A nanobody against a Thermomicrobiales toxin

The target was a toxin, or possibly one domain of it, from an uncultured Thermomicrobiales bacterium: MPVRNRRLILLPEAGRDVQAALHFTRERWGARQRSKYRSLLYDAMRGLIAYPELGPARDDLFPGCRSLPTGQHTVYYRITDAEIVVVRVLHRHQDAGELIRP

The starting binder was a nanobody, numbered here sequentially along its chain: EVQLVESGGGLVQPGGSLRLSCTASGMKFRRIFMGWYRQAPGNQRELAATIFSSGFTNYADSVKGRFTISRDKNTVYLQMNSLKPEDTAVYYCHLVLLGSGDTVTDYWGQGTQVTVSS

Predicted starting complex, target first:
């Protein structure tokens, strides 16, 4: 049976990715939309605890990589026994192959 | 005590439609994730559709465009259109509670049979 005690961990770069996305949203659409988008992003990332394999495999980026499209961004993550590790949160127009390094 | 009650299964001809529902009871609405799995005879249970509390939905490729998941408070629905014999399976409601402090608890319904045959 799969492990059901995983924690959600954002690597520092993923944390900065989220902060940048929220800052952009606030500048363009205001504080209310920033709050809504933050909730959408975190709801999606927490949903990976419930459904770890929801995102399609992206082993082309690094071994074990999975991606979950969420709003205008894609959450790139990997699964360990104890964690869902978010490595990057990139805008859908960004090139994941250039921005994600092993 | 959390309980999940599914309904809406049955026998239908190819091309037909069914609507499944699943009502959760025995808990408060907090940080829950709901979805539908299905299991055909001789196969592993597979995820068909999920809905997150934000309203974000995901579908298996095999049902995308034909199935629609929706949620009203503690009831989740699966509208199944253009049904095919390959959709024949037991459909299980699935609920995940994320508690504070990282507690994860799964709940499964008893399953409801969907049979698509001529």
């Amino acid at each position: 049976m799969p492990v059901r005690n995983r924690r959600l961990i954002l690597l520092p770069e993923a944390g900065r990715d989220v902060q940048a996305a929220l800052h952009f949203t606030r500048e363009r659409w205001g504080a209310r939309q920033r709050s809504k988008y933050r909730s959408l992003l975190y709801d999606a990332m927490r949903g990976l605890i419930a459904y770890p394999e929801l995102g399609p495999a992206r082993d082309d980026l690094f071994p074990g990589c999975r991606s979950l499209p969420t709003g205008q961004h894609t959450v790139y993550y990997r699964i360990t026994d104890a964690e869902i590790v978010v490595v990057r949160v990139l805008h859908r127009h960004q090139d994941a192959g250039e921005l994600i390094r092993p | 005590e959390v309980q999940l009650v599914e309904s809406g299964g049955g026998l239908v001809q190819p091309g037909g439609s069914l609507r499944l529902s699943c009502t959760a009871s025995g808990m408060k609405f907090r940080r829950i994730f709901m979805g539908w799995y299905r299991q055909a005879p001789g196969n592993q249970r597979e995820l068909a559709a999920t809905i997150f509390s934000s309203g974000f939905t995901n579908y298996a490729d095999s049902v995308k465009g034909r199935f629609t998941i929706s949620r009203d408070k503690n009831t989740v629905y699966l509208q199944m259109n253009s049904l095919k014999p390959e959709d024949t399976a037991v459909y299980y409601c699935h609920l995940v509670l994320l508690g504070s402090g990282d507690t994860v608890t799964d709940y499964w319904g008893q399953g409801t049979q969907v049979t698509v045959s001529s």

The site centered on a helical stretch of the toxin bearing Leu40, Asp43, Ala44, Arg46, Gly47 and Ala50. Around it lay the toxin's loop residues Tyr51 and Leu54, a strand carrying Leu68 and Thr70, and the N-terminal segment. All structures and effects on binding were computed rather than measured.

The first candidate combined Asn58Thr in CDR2 with Asp106Glu in CDR3, and predicted affinity increased. Thr58 kept the contact with the toxin's Leu54, whereas Glu106 gave up a salt bridge to its Arg4. Nearby, the binder's Phe56 gained contacts with toxin Leu40 and Ala44, although its Ser53 lost a hydrogen bond to toxin Asp43. The added hydrophobic burial may have helped, but neither substitution could be credited alone. Both were carried forward.

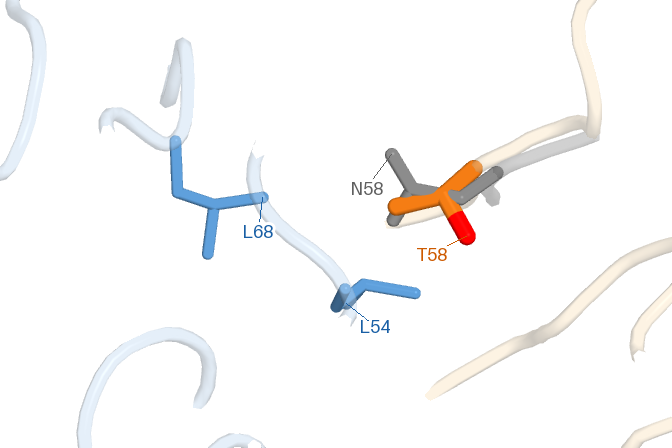
Asn58Thr near toxin Leu54 and Leu68, with the old side chain gray, the new one orange and target residues blue. These views use one predicted model apiece and draw its polar contacts as dashes; the text counts only contacts that most of the models share.

Ser54Gln, in CDR2, was expected to give a weaker binder than the best design so far. Serine had nestled against the toxin's Asp43, hydrogen-bonding through both backbone and side chain. Glutamine lost these bonds and only grazed toxin Lys36 and Leu40. It was probably too long for such a close polar fit.

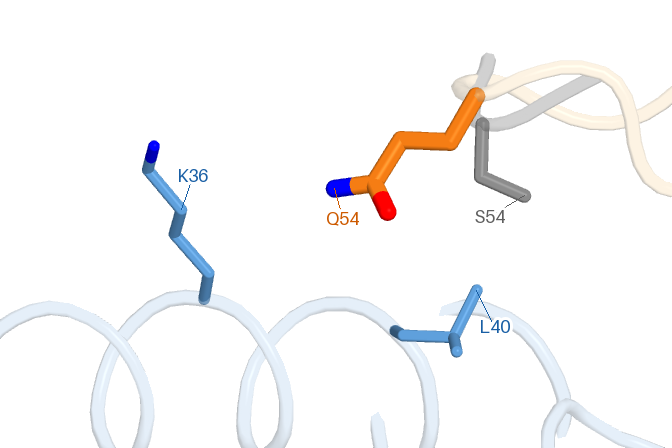
Ser54Gln near toxin Lys36 and Leu40, with the old binder laid onto the new pose.

With Ser54Asp and Phe56Leu together, predicted affinity fell sharply. The complex could not be modelled reliably, so the new contacts were unknown. A carboxylate facing the toxin's Asp43 would invite repulsion, and leucine offered less surface than the ring that had covered toxin Leu40, Ala44, Leu68 and Thr70. Either could have contributed.

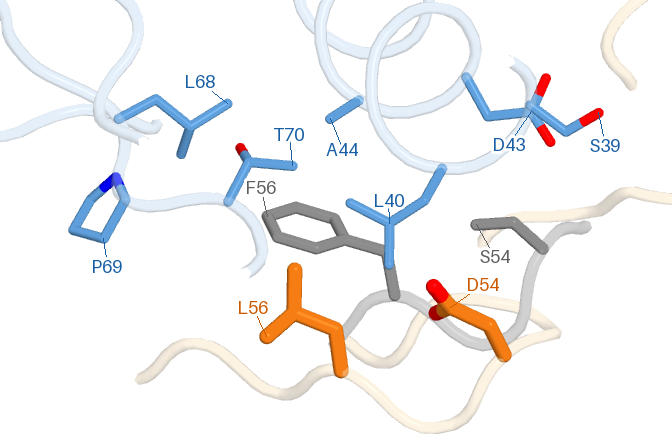
Ser54Asp and Phe56Leu with toxin residues including Leu40, Asp43, Ala44 and Leu68.

Phe56Val was strongly disfavored by the calculation. Valine held none of the ring's contacts, presumably because it was too short to reach the hydrophobic patch. CDR1 also shifted: the binder's Arg31 gained a salt bridge to toxin Asp43, while its Phe33 left toxin Arg46 and Ala50 for Tyr51.

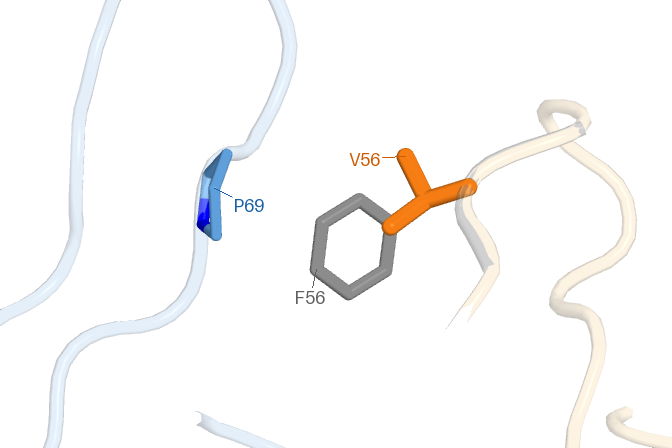
Phe56Val near toxin Pro69, with the old binder laid onto the new pose.

The candidate bearing Phe33Arg in CDR1 was expected to bind far more weakly. Phenylalanine had lain against the toxin's Arg46, Gly47 and Ala50, where glycine and alanine leave room for a flat ring. No dependable binding mode emerged with arginine, which plausibly fitted this shallow surface poorly and brought positive charge close to Arg46.

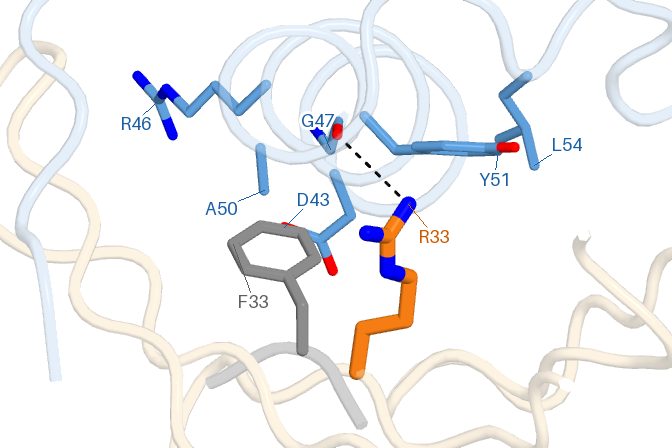
Phe33Arg with toxin residues including Arg46, Gly47 and Ala50.

Thr103Arg, in CDR3, raised predicted affinity. Threonine had only brushed the toxin's Val3 and Arg4, and arginine made no lasting contact. The binder's Val104 and Glu106, however, now rested against toxin Val3, and Glu106 hydrogen-bonded to its backbone. The benefit thus seemed indirect, perhaps arising from a change in how the loop sat. This candidate became the best design so far.

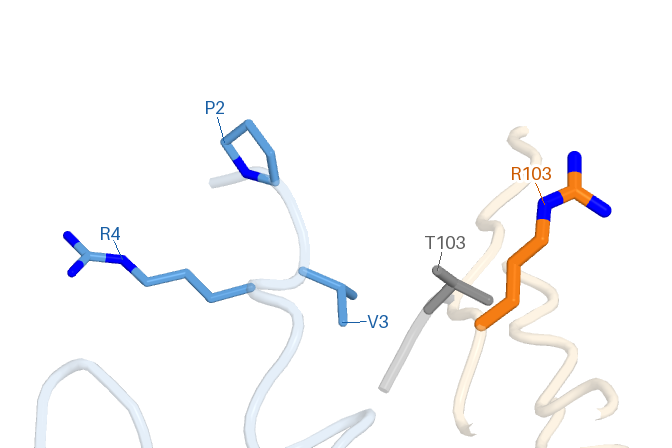
Thr103Arg near toxin Pro2, Val3 and Arg4.

Phe29Ser, in CDR1, left predicted affinity essentially unchanged. Neither side chain engaged the toxin consistently, which probably explained the tolerance, although the binder's Phe52 lost its contact with toxin Leu54. The substitution was not retained.

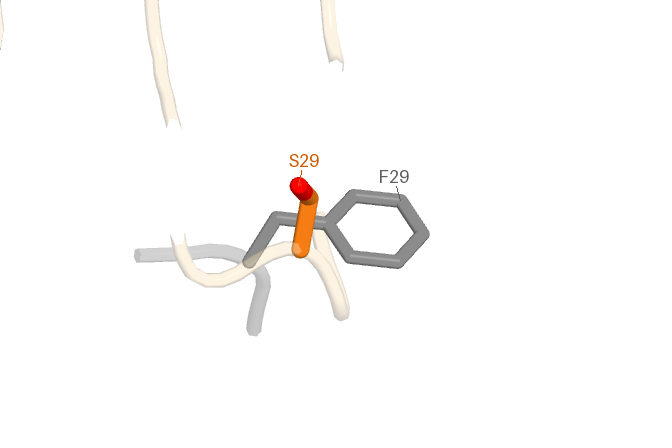
Phe29Ser, with no toxin residue close enough to be drawn.

The calculation disfavored Thr58Tyr. Tyrosine still touched the toxin's Leu54, but the binder's neighboring Phe56 lost its hold on toxin Leu40, Ala44 and Thr70. The bulky new ring appeared to displace a more useful one.

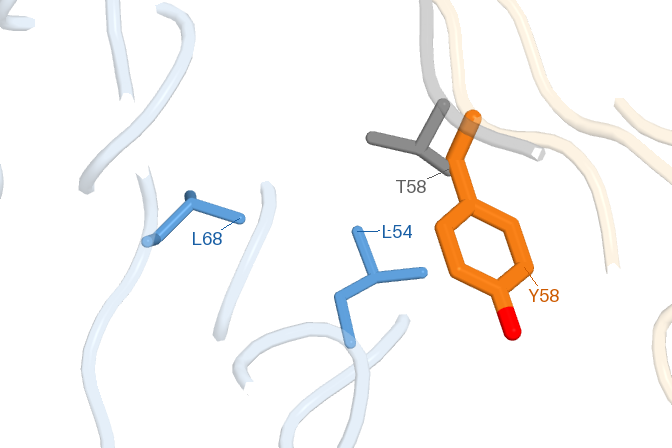
Thr58Tyr near toxin Leu54 and Leu68.

Met34Trp, in CDR1, was expected to make a stronger binder. Both residues made only glancing contact with the toxin's Tyr51, so the contacts did not explain the gain. This position usually points into the nanobody core, and tryptophan may have acted there. It was incorporated into the best design so far.

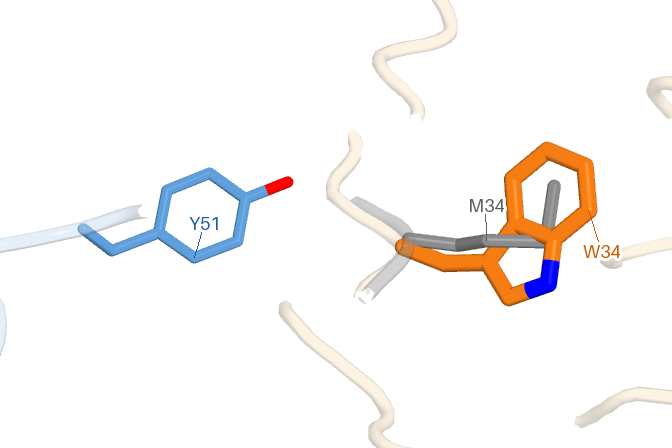
Met34Trp near toxin Tyr51.

Predicted affinity decreased greatly when Phe52His and Thr58Ser were introduced together in CDR2. Phenylalanine had spanned the toxin's Asp43, Ala44, Gly47, Tyr51 and Leu54. Histidine hydrogen-bonded to Asp43 but lost the rest, while Ser58 scarcely reached toxin Leu54. The binder's Phe33 also slipped off toxin Arg46 and Ala50. One new hydrogen bond apparently could not repay the nonpolar contact lost by the pair.

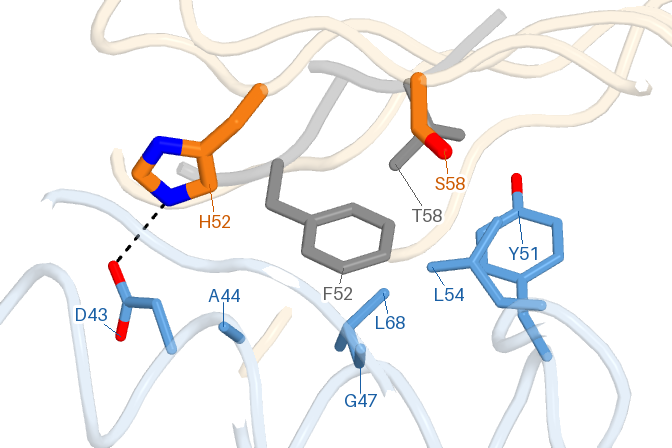
Phe52His and Thr58Ser with toxin residues including Asp43, Tyr51 and Leu54.

Phe56Asp, paired with His94Val in CDR3, was heavily disfavored by the calculation. The resulting pose was too uncertain to interpret. The pair replaced a ring on the hydrophobic patch with a charge and removed a histidine that had both leaned on and hydrogen-bonded to the toxin's Tyr51. Their separate costs could not be resolved.

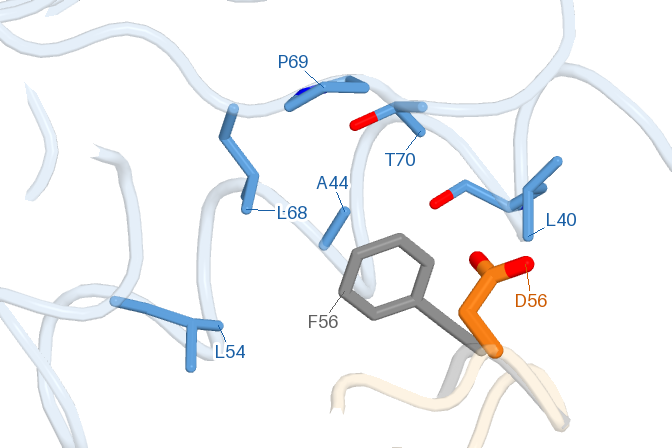
Phe56Asp near toxin Leu40, Ala44, Leu68 and Thr70, with the variant laid onto the earlier design's pose.

Val96Leu, in CDR3, was expected to yield a much weaker binder. Leucine kept valine's contact with the toxin's Ala50 and also reached its Val3, but the binder's Glu106 lost its contact with toxin Pro2 and its hydrogen bond to the Val3 backbone. The longer side chain may have crowded the toxin's N-terminus out of place.

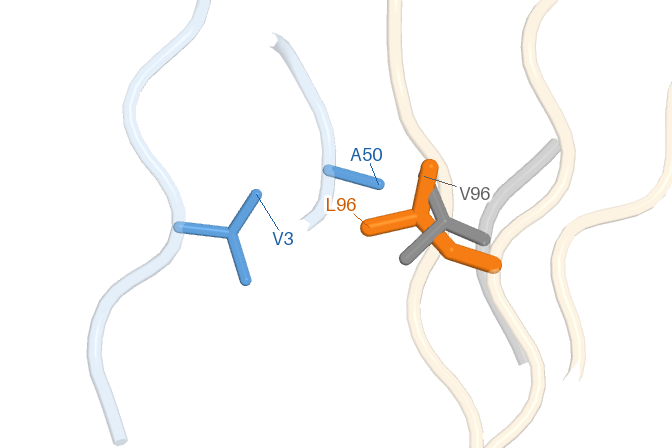
Val96Leu near toxin Val3 and Ala50.

Ser54Gly lowered predicted affinity. Glycine preserved the backbone hydrogen bond to the toxin's Asp43 but had no hydroxyl for the second, and the binder's Ser53 lost the backbone bond it had by then formed to the same residue. Smallness alone did not seem to suffice at this position.

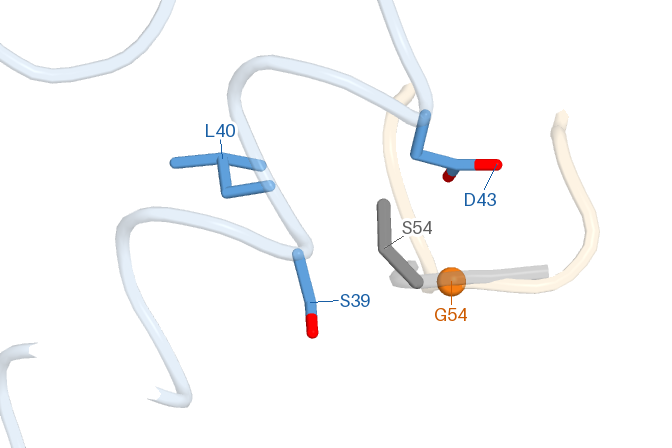
Ser54Gly near toxin Ser39, Leu40 and Asp43.

The calculation made little distinction between Val104Thr, in CDR3, and the best design so far. Threonine, similar in shape to valine, stayed against the toxin's Val3 and added hydrogen bonds to its Asn5, while the binder's Asp102 bonded to the backbone of toxin Leu8. These bonds may simply have replaced bonds to water. Valine was kept.

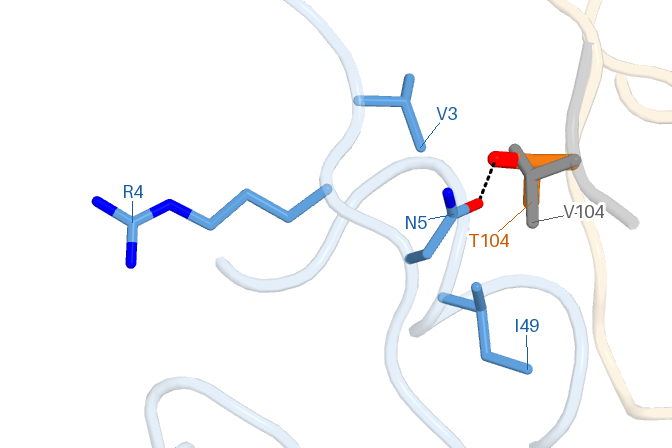
Val104Thr near toxin Val3, Arg4, Asn5 and Ile49.

Ser53Gly combined with Phe56Leu was expected to weaken binding. Gly53 maintained the backbone hydrogen bond to the toxin's Asp43, but Leu56 touched only toxin Ala44 of the ring's former partners. Reduced coverage of the patch was a likely cause, though added flexibility from glycine could not be excluded.

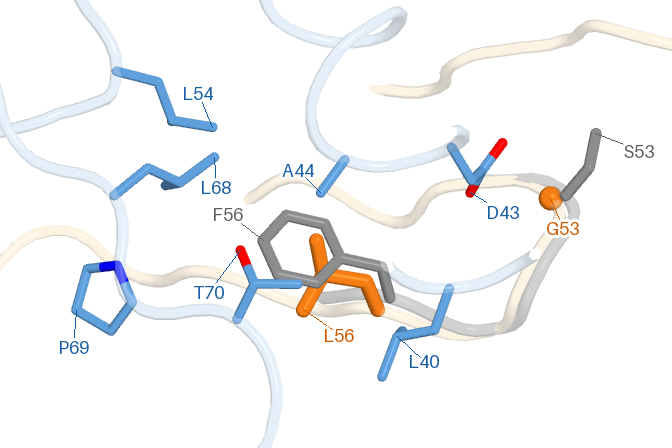
Ser53Gly and Phe56Leu with toxin residues including Leu40, Asp43, Ala44 and Leu68.

A large decrease in predicted affinity followed Phe52Ala together with Leu98Ala in CDR3. Neither alanine stayed in touch with the toxin. The binder lost both the broad footprint of Phe52 and the contact of Leu98 with toxin Arg46 and Ile49, and its Ser53 no longer bonded to toxin Asp43. Both truncations probably left gaps, but their shares of the loss were unknown.

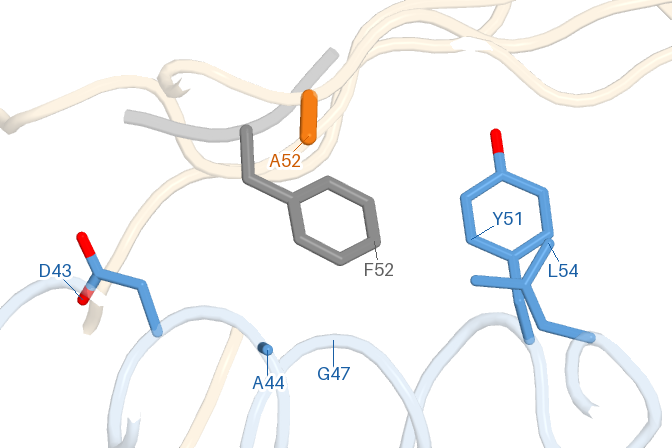
Phe52Ala with toxin Asp43, Ala44, Gly47, Tyr51 and Leu54.

The Phe56Thr candidate was expected to be a far weaker binder. Like valine, threonine failed to maintain contact with the toxin's Leu40, Ala44, Leu68 or Thr70. The shared result suggested that short, branched side chains lacked the necessary reach, whether polar or not.

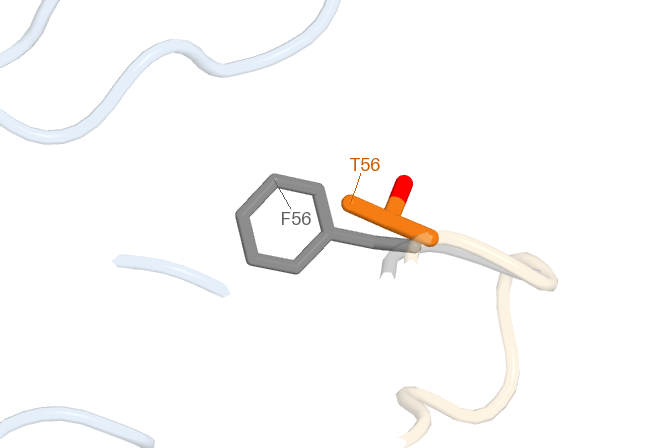
Phe56Thr, with the old binder laid onto the new pose and no toxin residue close enough to be drawn.

Val104Ser was disfavored by the calculation. Serine hydrogen-bonded to the toxin's Asn5 but let go of its Val3. The binder's Glu106 also lost its hold on toxin Pro2 and the Val3 backbone, and its Leu98 parted from toxin Arg46. Since threonine had been tolerated, the methyl-bearing branch it shares with valine seemed to matter more than a hydroxyl.

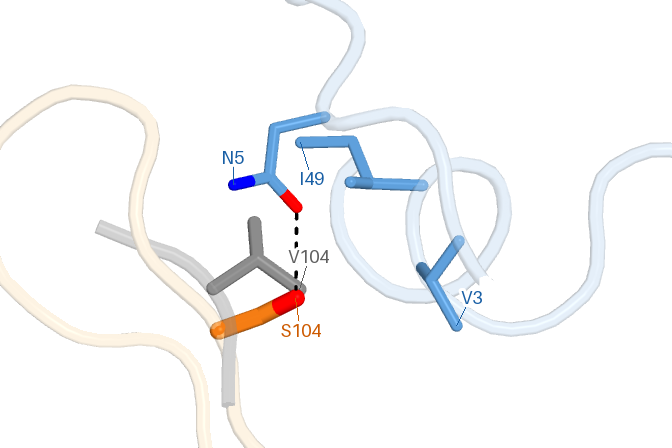
Val104Ser near toxin Val3, Asn5 and Ile49.

The best design overall carried Met34Trp, Asn58Thr, Thr103Arg and Asp106Glu. It had a confidently modelled interface and was expected to be a much stronger binder than the starting nanobody. Its sequence was: EVQLVESGGGLVQPGGSLRLSCTASGMKFRRIFWGWYRQAPGNQRELAATIFSSGFTTYADSVKGRFTISRDKNTVYLQMNSLKPEDTAVYYCHLVLLGSGDRVTEYWGQGTQVTVSS

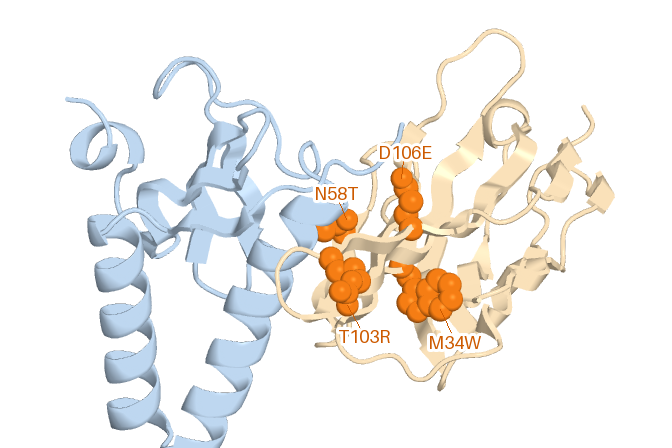
The final complex, with the toxin pale blue, the binder pale orange and side chains that differ from the start shown as orange spheres.

For this toxin, the predictions favored broad aromatic coverage of the helix and its flanks. The binder's Phe33 and Phe52 lay over the surface around toxin Gly47, and its Phe56 spanned toxin Leu40, Ala44, Leu68 and Thr70. The evidence was clearest for Phe56, since Phe52 was only changed alongside other residues. Toxin Asp43 was best served by a small hydrogen-bond donor, serine, at binder position 54. The binder's Tyr37, Leu47, Thr50 and His94 surrounded toxin Tyr51, and its Leu98 covered toxin Arg46 and Ile49, though none of these was tested alone.

At the edges, the calculations preferred compact branched side chains in the binder: threonine at 58, valine at 96, and valine or threonine at 104. They also favored Trp34 and Arg103, which seemed to act indirectly, the latter by helping Glu106 meet the toxin's N-terminus. The predictions argued against shrinking the interface rings or replacing them with charges, against added bulk at 54, 58 or 96, and against trading nonpolar contact for an extra hydrogen bond.